# Substitutions in a minibinder against an anti-sigma factor antagonist

The target is an anti-sigma factor antagonist from a Gammaproteobacteria bacterium.

Target sequence: MNVSTEVNNTITVARLDGRLDAAAVRNYRDELKKTTEGLDKWMILNMENVDFIDSSGLGLIVSLVRNARENNADVAISNLSAQAQTLFELTRMTRIFSIYADENSALESLS

Starting binder: QSFFEKMKEELKEILDNTSDEKLYFKAAVEAVKLLQKYEKILASGDEKDIEKFEKEFKKFAKKYKKEVKEEEEEEEEEEEEEEQ

Modelled complex:
């Protein structure tokens, strides 16, 4: 899995590419946690290229949201795959996360 | 109705009745772990593993229903005498 990060008008965009599994958590947890601690207000997790997510990956997303909110910021999610959408609906995550169909919609809404 | 569909309905009930955010996130993460374990077991086709998983899921559901029940405090009564 690869992660790229950029800032667009004070919004941090993290683009995830690959499998969001235990290996990804081990490799990127500290970097992403540090990113949430430096947010202005919003981070967008773009999941367009995430083709797999398991419980470890979901746990990472939960921890990032919690860390962001503890720092008076928040995390939105864009571009959920069909597999990820199913998991988020089953776990009711769609009720508590700001979820957007694509990154541009998220940027427009959160700006 | 498949076991997968019944499992999804039961997860939805547990998560809908959980008001504590920390308990909710814990249950949700564990639920995903169980769902994906079930998918792997179905792919293998091993019926012993399927039966073992169903018992594991029952333990999960009982655990989180117990924790939610502590907020409600209404299911101590066993007899349905008010039913007649």
């Amino acid at each position: 899995m690869n992660v790229s990060t950029e800032v667009n008008n004070t919004i941090t965009v993290a683009r995830l590419d690959g499998r969001l599994d235990a290996a990804a958590v081990r490799n990127y947890r500290d970097e992403l946690k540090k990113t949430t601690e430096g947010l202005d207000k919003w981070m967008i997790l773009n999941m367009e290229n995430v083709d797999f997510i398991d419980s470890s990956g979901l746990g990472l997303i939960v921890s990032l949201v919690r860390n962001a909110r503890e720092n008076n910021a928040d995390v939105a999610i864009s571009n959920l795959s069909a597999q990820a959408q199913t998991l988020f609906e089953l776990t009711r995550m769609t009720r508590i996360f700001s979820i957007y169909a694509d990154e541009n919609s998220a940027l427009e809404s959160l700006s | 109705q498949s076991f997968f569909e019944k499992m999804k309905e039961e997860l939805k009930e547990i998560l809908d009745n959980t008001s504590d955010e920390k308990l909710y996130f814990k249950a949700a993460v564990e639920a995903v772990k169980l769902l994906q374990k079930y998918e792997k077991i179905l792919a293998s086709g091993d019926e012993k593993d399927i039966e073992k998983f169903e018992k594991e899921f029952k333990k999960f559901a009982k655990k989180y229903k117990k924790e939610v029940k502590e907020e409600e405090e209404e299911e101590e009564e066993e007899e349905e005498e008010e039913e007649q």

All structures and effects on binding here are a model's predictions, not measurements.

## Candidate 1: K8R, A28K, V29A

With K8R, A28K and V29A, the binder is predicted to hold the target more loosely than the starting design, our first incumbent. No reliable pose emerges. In the incumbent, K8 rests on target L90, A28 on target T91, and V29 on target S55 and L58. Lysine may crowd position 28, while alanine may leave a gap at 29.

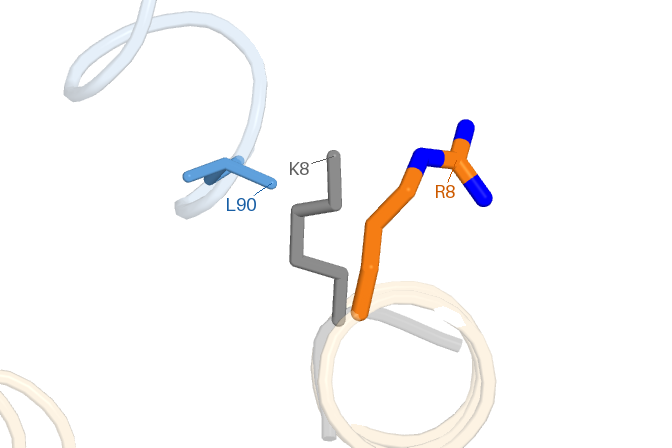
K8R overlaid on the incumbent's pose near target L90, with the old side chain gray, the new one orange and target residues blue. Dashes in these pictures mark polar contacts in a single prediction; a bond that most other predictions lack is treated as absent in the text.

## Candidate 2: Y24N, K33H

For Y24N with K33H, the prediction is a loss of affinity. Binder Y24 hydrogen-bonds to the backbone of target T91, R92 and M93, with its ring against R92, M93 and I96, whereas binder K33 only grazes target S55. Asparagine probably cannot replace that ring, though the variant's placement is uncertain.

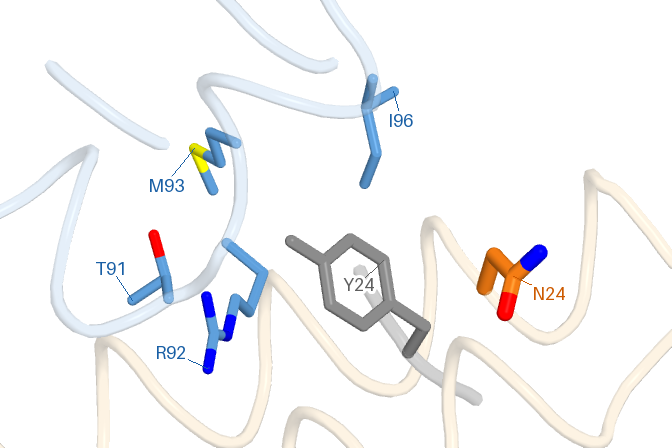
Y24N beside target T91, R92, M93 and I96.

## Candidate 3: D16L, F25H, K33S

Together, D16L, F25H and K33S are predicted to reduce affinity. Leucine cannot keep binder D16's salt bridges to target R92 and R95. Histidine is more polar than F25, which lies against target V62, R66, M93 and I96. Either could matter, but there is no dependable pose to check.

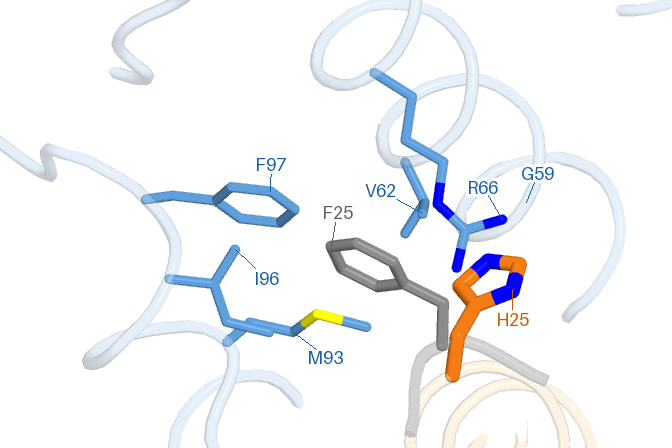
F25H among target V62, R66, M93, I96 and F97.

## Candidate 4: K8R, V32K, K33M

In predicted binding, K8R, V32K and K33M are a step backward. The model cannot place this variant convincingly. Binder V32 sits against target S55, L58 and L87, so my suspicion falls on putting a charge beside those leucines.

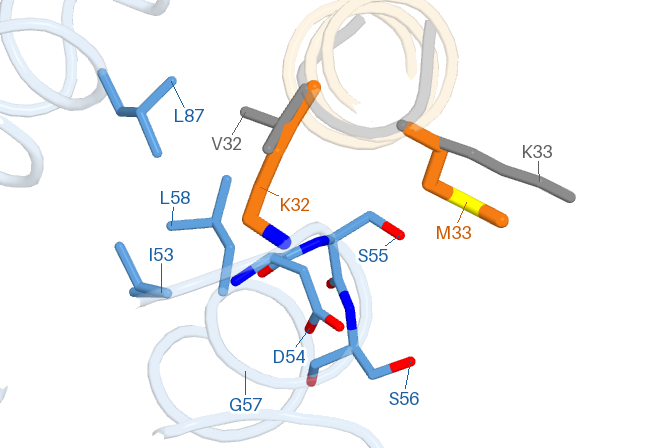
V32K and K33M overlaid on the incumbent's pose near target S55, L58 and L87.

## Candidate 5: K8V, K33F, Q36M

With K8V, K33F and Q36M, modelled recognition is poorer than in the incumbent, and the pose is unresolved. Binder Q36 lies against target D54 and hydrogen-bonds to the backbone of I53, a bond methionine is ill-equipped to make. Valine at 8 may also fall short of target L90.

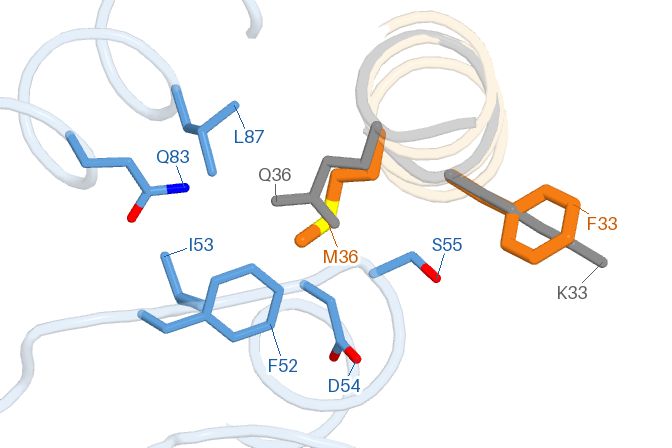
Q36M and K33F overlaid on the incumbent's pose near target I53, D54 and S55.

## Candidate 6: L15F, K33R

The L15F, K33R variant is predicted to perform better and becomes the incumbent. Binder F15 keeps leucine's contacts with target T91 and R92 and adds a backbone hydrogen bond with R95, while binder R33 settles onto target S55. Nearby, binder Y24 gains target T91 and binder F25 loses target M93. The larger side chains plausibly fit more snugly, but I cannot divide the credit.

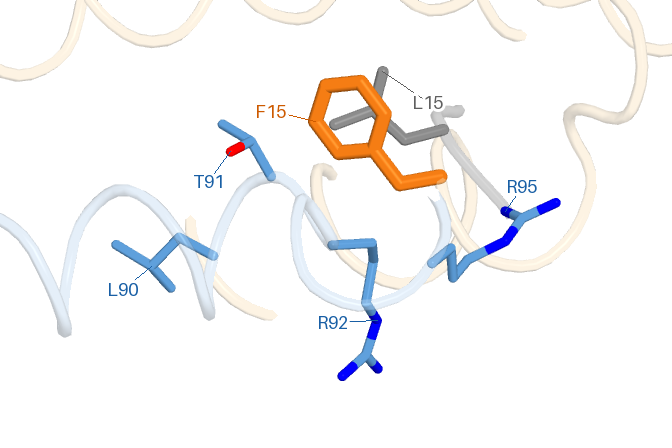
L15F beside target L90, T91, R92 and R95.

## Candidate 7: F25M, K26D, V29I

Once F25M, K26D and V29I are introduced, predicted binding loosens. Binder M25 retains the contacts with target V62, R66 and I96, and D26, like the lysine, finds no lasting partner. The clearest change is at binder position 29, where isoleucine trades target S55 and L58 for G59, suggesting that valine fits better.

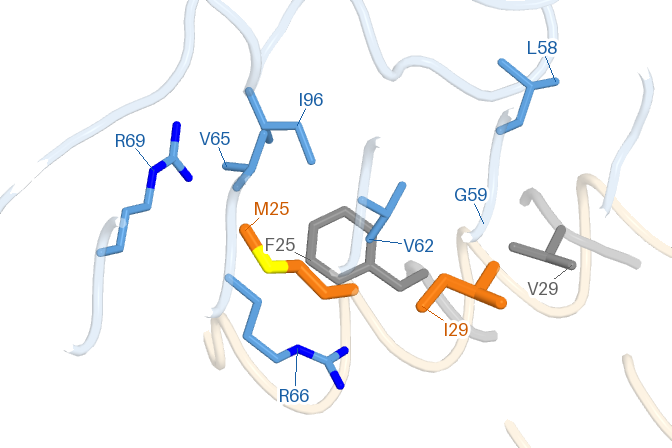
F25M and V29I near target L58, G59, V62, R66 and I96.

## Candidate 8: F15Q, R33L

For F15Q with R33L, the computed outcome is a large loss of affinity, with no trustworthy pose. Both recently adopted side chains are gone: the ring against target T91 and R92, and the arginine on target S55. Flexible, polar glutamine is probably a poor stand-in for the ring.

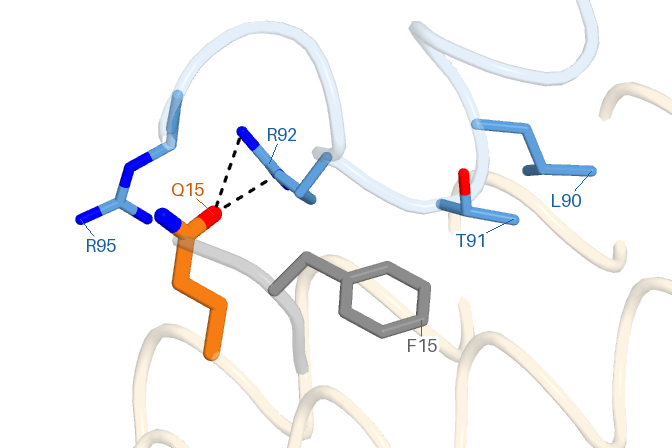
F15Q beside target T91, R92 and R95.

## Candidate 9: K12E, F15W, V29Y

K12E, F15W and V29Y are predicted to reduce affinity sharply. Glutamate at binder position 12 might complement target R92, which the lysine only brushes. But tryptophan at 15 and tyrosine at 29 add bulk at occupied sites and may prevent seating. The pose is too uncertain to tell.

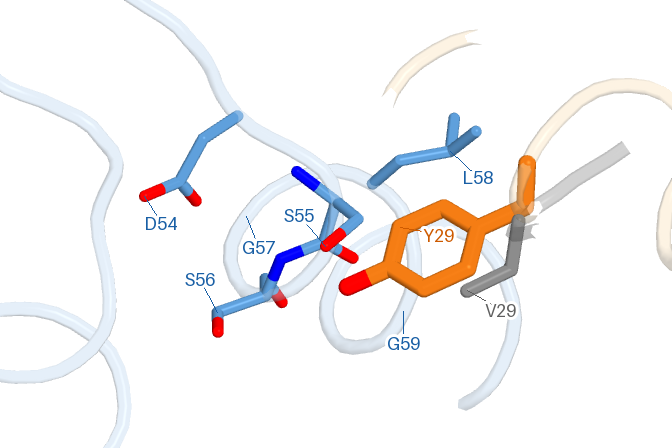
V29Y overlaid on the incumbent's pose near target S55, L58 and G59.

## Candidate 10: L11Q, F15Q, A28V

In modelled binding, L11Q, F15Q and A28V are a long step backward, and no clear pose forms. Binder L11 only skims target L90, as binder A28 does target L58, T91 and M93. Losing the F15 ring is again a suspect, though polarity at 11 could also unsettle the binder's own fold.

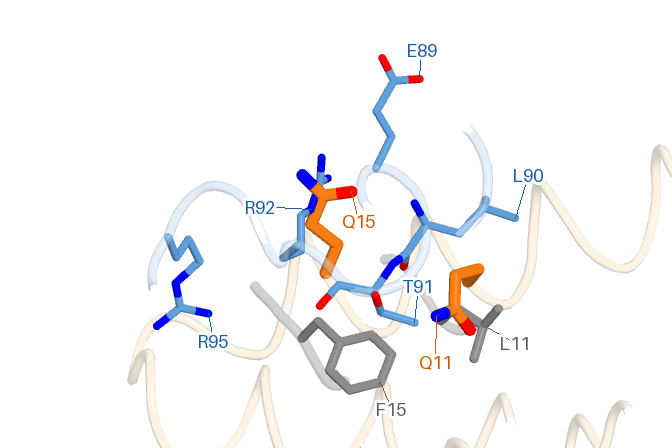
F15Q and L11Q overlaid on the incumbent's pose near target L90, T91 and R92.

## Candidate 11: K8L, F15N

With K8L and F15N, predicted recognition is far poorer, and placement is again doubtful. Leucine at 8 seems chemically reasonable beside target L90, so the likelier problem is a small, polar asparagine failing to cover target T91 and R92.

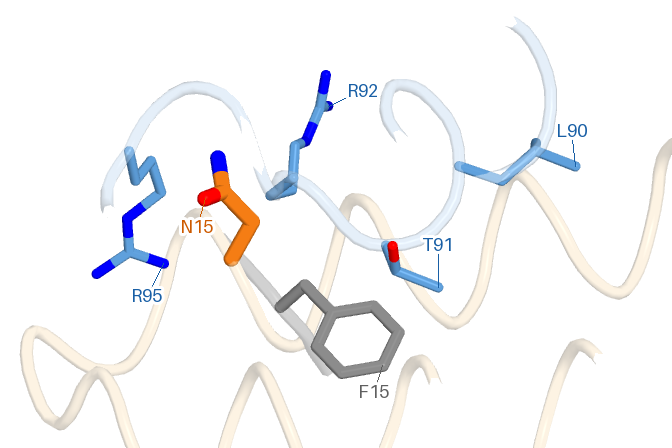
F15N overlaid on the incumbent's pose near target T91, R92 and R95.

## Candidate 12: K8M, K12Y, L35M

The K8M, K12Y, L35M variant is expected to perform worse than the incumbent. Binder K8 and L35 both meet target L90, and L35 also reaches target L87. Methionine could suit either site, and binder K12 hardly engages the target. With no firm pose, the contacts do not explain this loss.

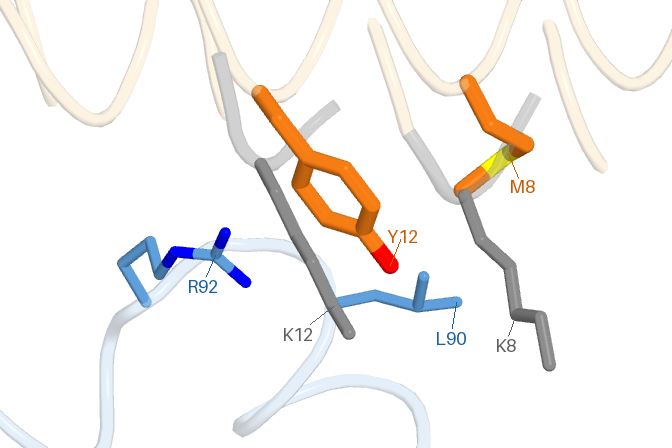
K12Y and K8M near target L90 and R92.

## Candidate 13: S19K, A28R, Q36E

With S19K, A28R and Q36E, the binder is predicted to hold on much more loosely and has no settled pose. Binder S19 is a loop residue without a steady partner. Arginine probably overfills position 28, while glutamate at 36 would face the acidic target D54 and cannot donate glutamine's hydrogen bond.

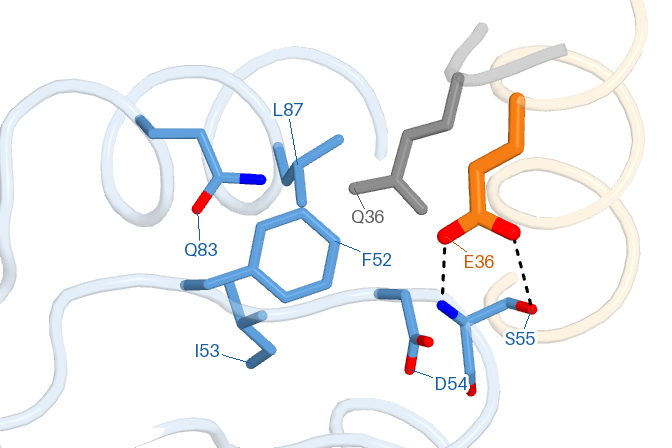
Q36E beside target I53, D54 and S55.

## Candidate 14: E21T, K22E, Y24H

For E21T, K22E and Y24H, the prediction is a large gain of affinity, and all are carried forward. Binder position 21 gives up its salt bridge to target R69, but binder E22 forms one with target R66, where lysine had no stable contact.

Binder H24 keeps only the backbone hydrogen bond to target T91 and lies against R92 and I96. Binder F25 leaves target R66, and both it and A28 now engage target M93. The charge reversal and smaller ring may each help, but neither is isolated.

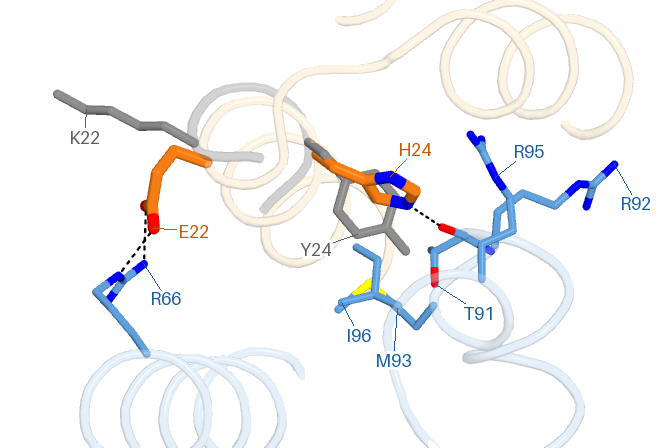
Y24H and K22E near target R66, T91, R92 and I96.

## Candidate 15: V29T, L35M

V29T with L35M is predicted to reduce affinity substantially. Threonine is close to valine in shape, yet makes only glancing contact with target S55 and L58. Binder M35 keeps target L90 and adds L87, so the hydroxyl at 29 looks the likelier liability, although L35M is never tested alone.

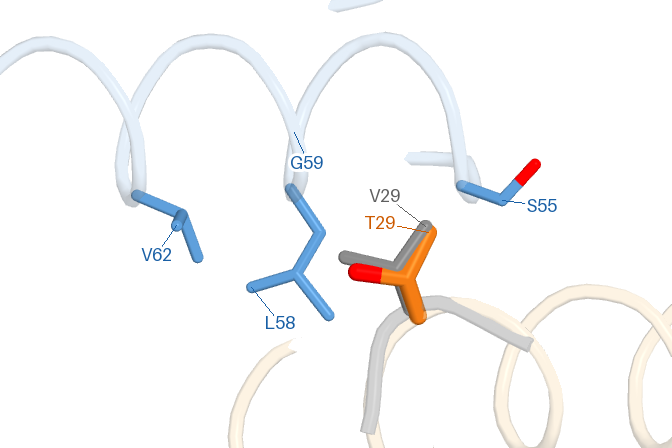
V29T beside target S55, L58, G59 and V62.

## Candidate 16: T21I, R33L, Q36L

In predicted binding, T21I, R33L and Q36L are a major step backward. Binder I21 makes fuller contact with target I96, and L33 still meets target S55. However, binder L36 loses the hydrogen bond to target I53 and the contact with D54, merely brushing Q83. Binder V32 also slips off target D54 and S55, suggesting that the glutamine anchors this end of the helix.

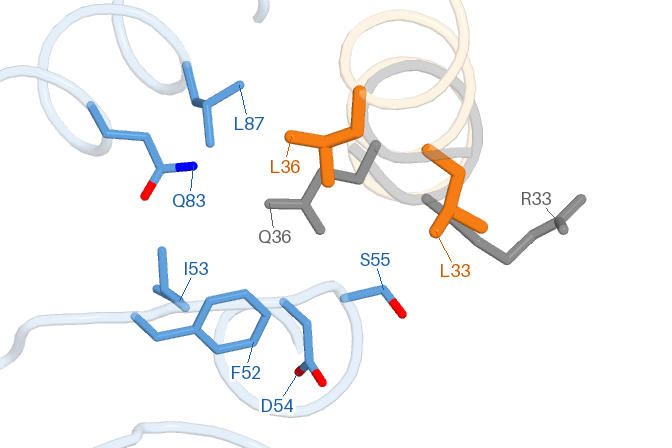
Q36L and R33L near target I53, D54, S55 and Q83.

## Candidate 17: K12A, F25M, K26D

With K12A, F25M and K26D, modelled recognition improves, giving a new incumbent. Binder M25 keeps target V62 and I96 and exchanges M93 for R66 and F97, while binder D26 forms a salt bridge with target R66. Alanine at 12 removes a positive charge near target R92. Binder T21 closes onto target I96, and V32 loses target D54.

F25M and K26D also appeared in candidate 7, so their value may depend on keeping V29, on the intervening substitutions, or on K12A.

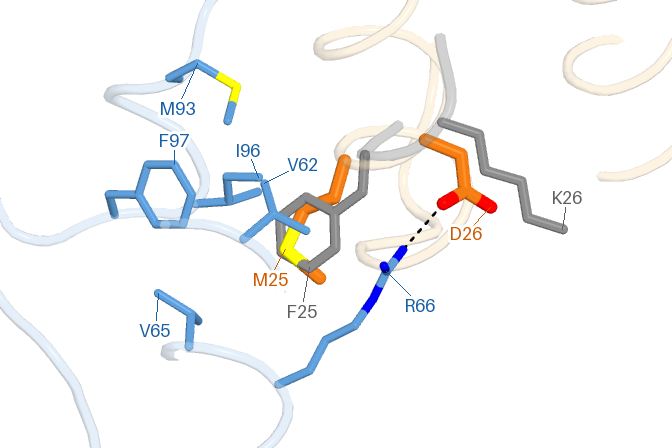
F25M and K26D near target V62, R66, I96 and F97.

## Candidate 18: A12W, H24E, Q36S

The A12W, H24E, Q36S variant is predicted to perform far worse, with no credible pose. Glutamate might seem suited to target R92 and R95, but it removes the ring lying against them and I96, and probably the hydrogen bond to target T91. Serine may be too short to reach target I53, and tryptophan adds considerable bulk at 12.

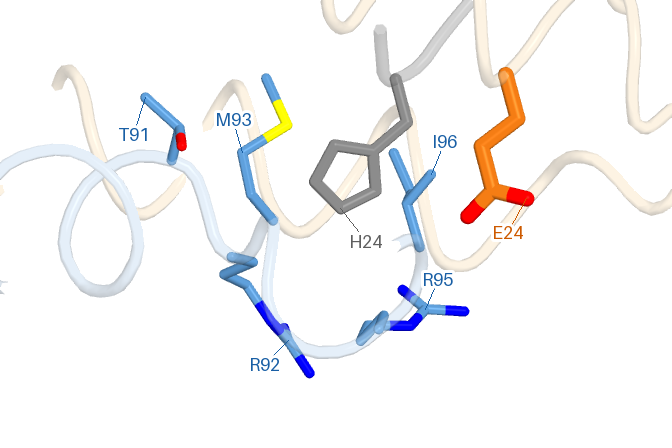
H24E beside target T91, R92, R95 and I96.

## What the target wants

The best design is candidate 17, carrying K12A, L15F, E21T, K22E, Y24H, F25M, K26D and K33R. It is predicted to bind far better than the start, with a confidently modelled interface.

Final binder: QSFFEKMKEELAEIFDNTSDTELHMDAAVEAVRLLQKYEKILASGDEKDIEKFEKEFKKFAKKYKKEVKEEEEEEEEEEEEEEQ

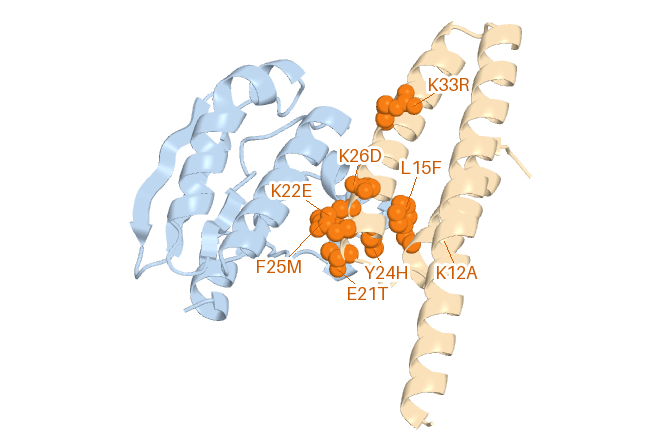
The final complex, with the target pale blue, the binder pale orange and side chains that differ from the start as orange spheres.

Since every candidate combines substitutions, preferences at individual positions are inferences. The predictions favor a compact nonpolar face on the binder's second helix: alanine at 28 against target T91 and M93, valines at 29 and 32 against target S55 and L58, and leucine at 35 on target L90. Methionine at 25 can reach target V62, I96 and F97.

Around target T91 to R95, they favor moderate-sized rings, phenylalanine at binder position 15 and histidine at 24. Acidic binder residues complement the target's arginines, with D16 at R92 and both E22 and D26 at R66. Binder Q36 supplies a hydrogen bond to the backbone of target I53, while binder K8 and R33 rest on target L90 and S55, respectively.

The predictions argue against charges at binder positions 28 and 32, polar amides at 15, losing the ring at 24, and replacing V29 or Q36.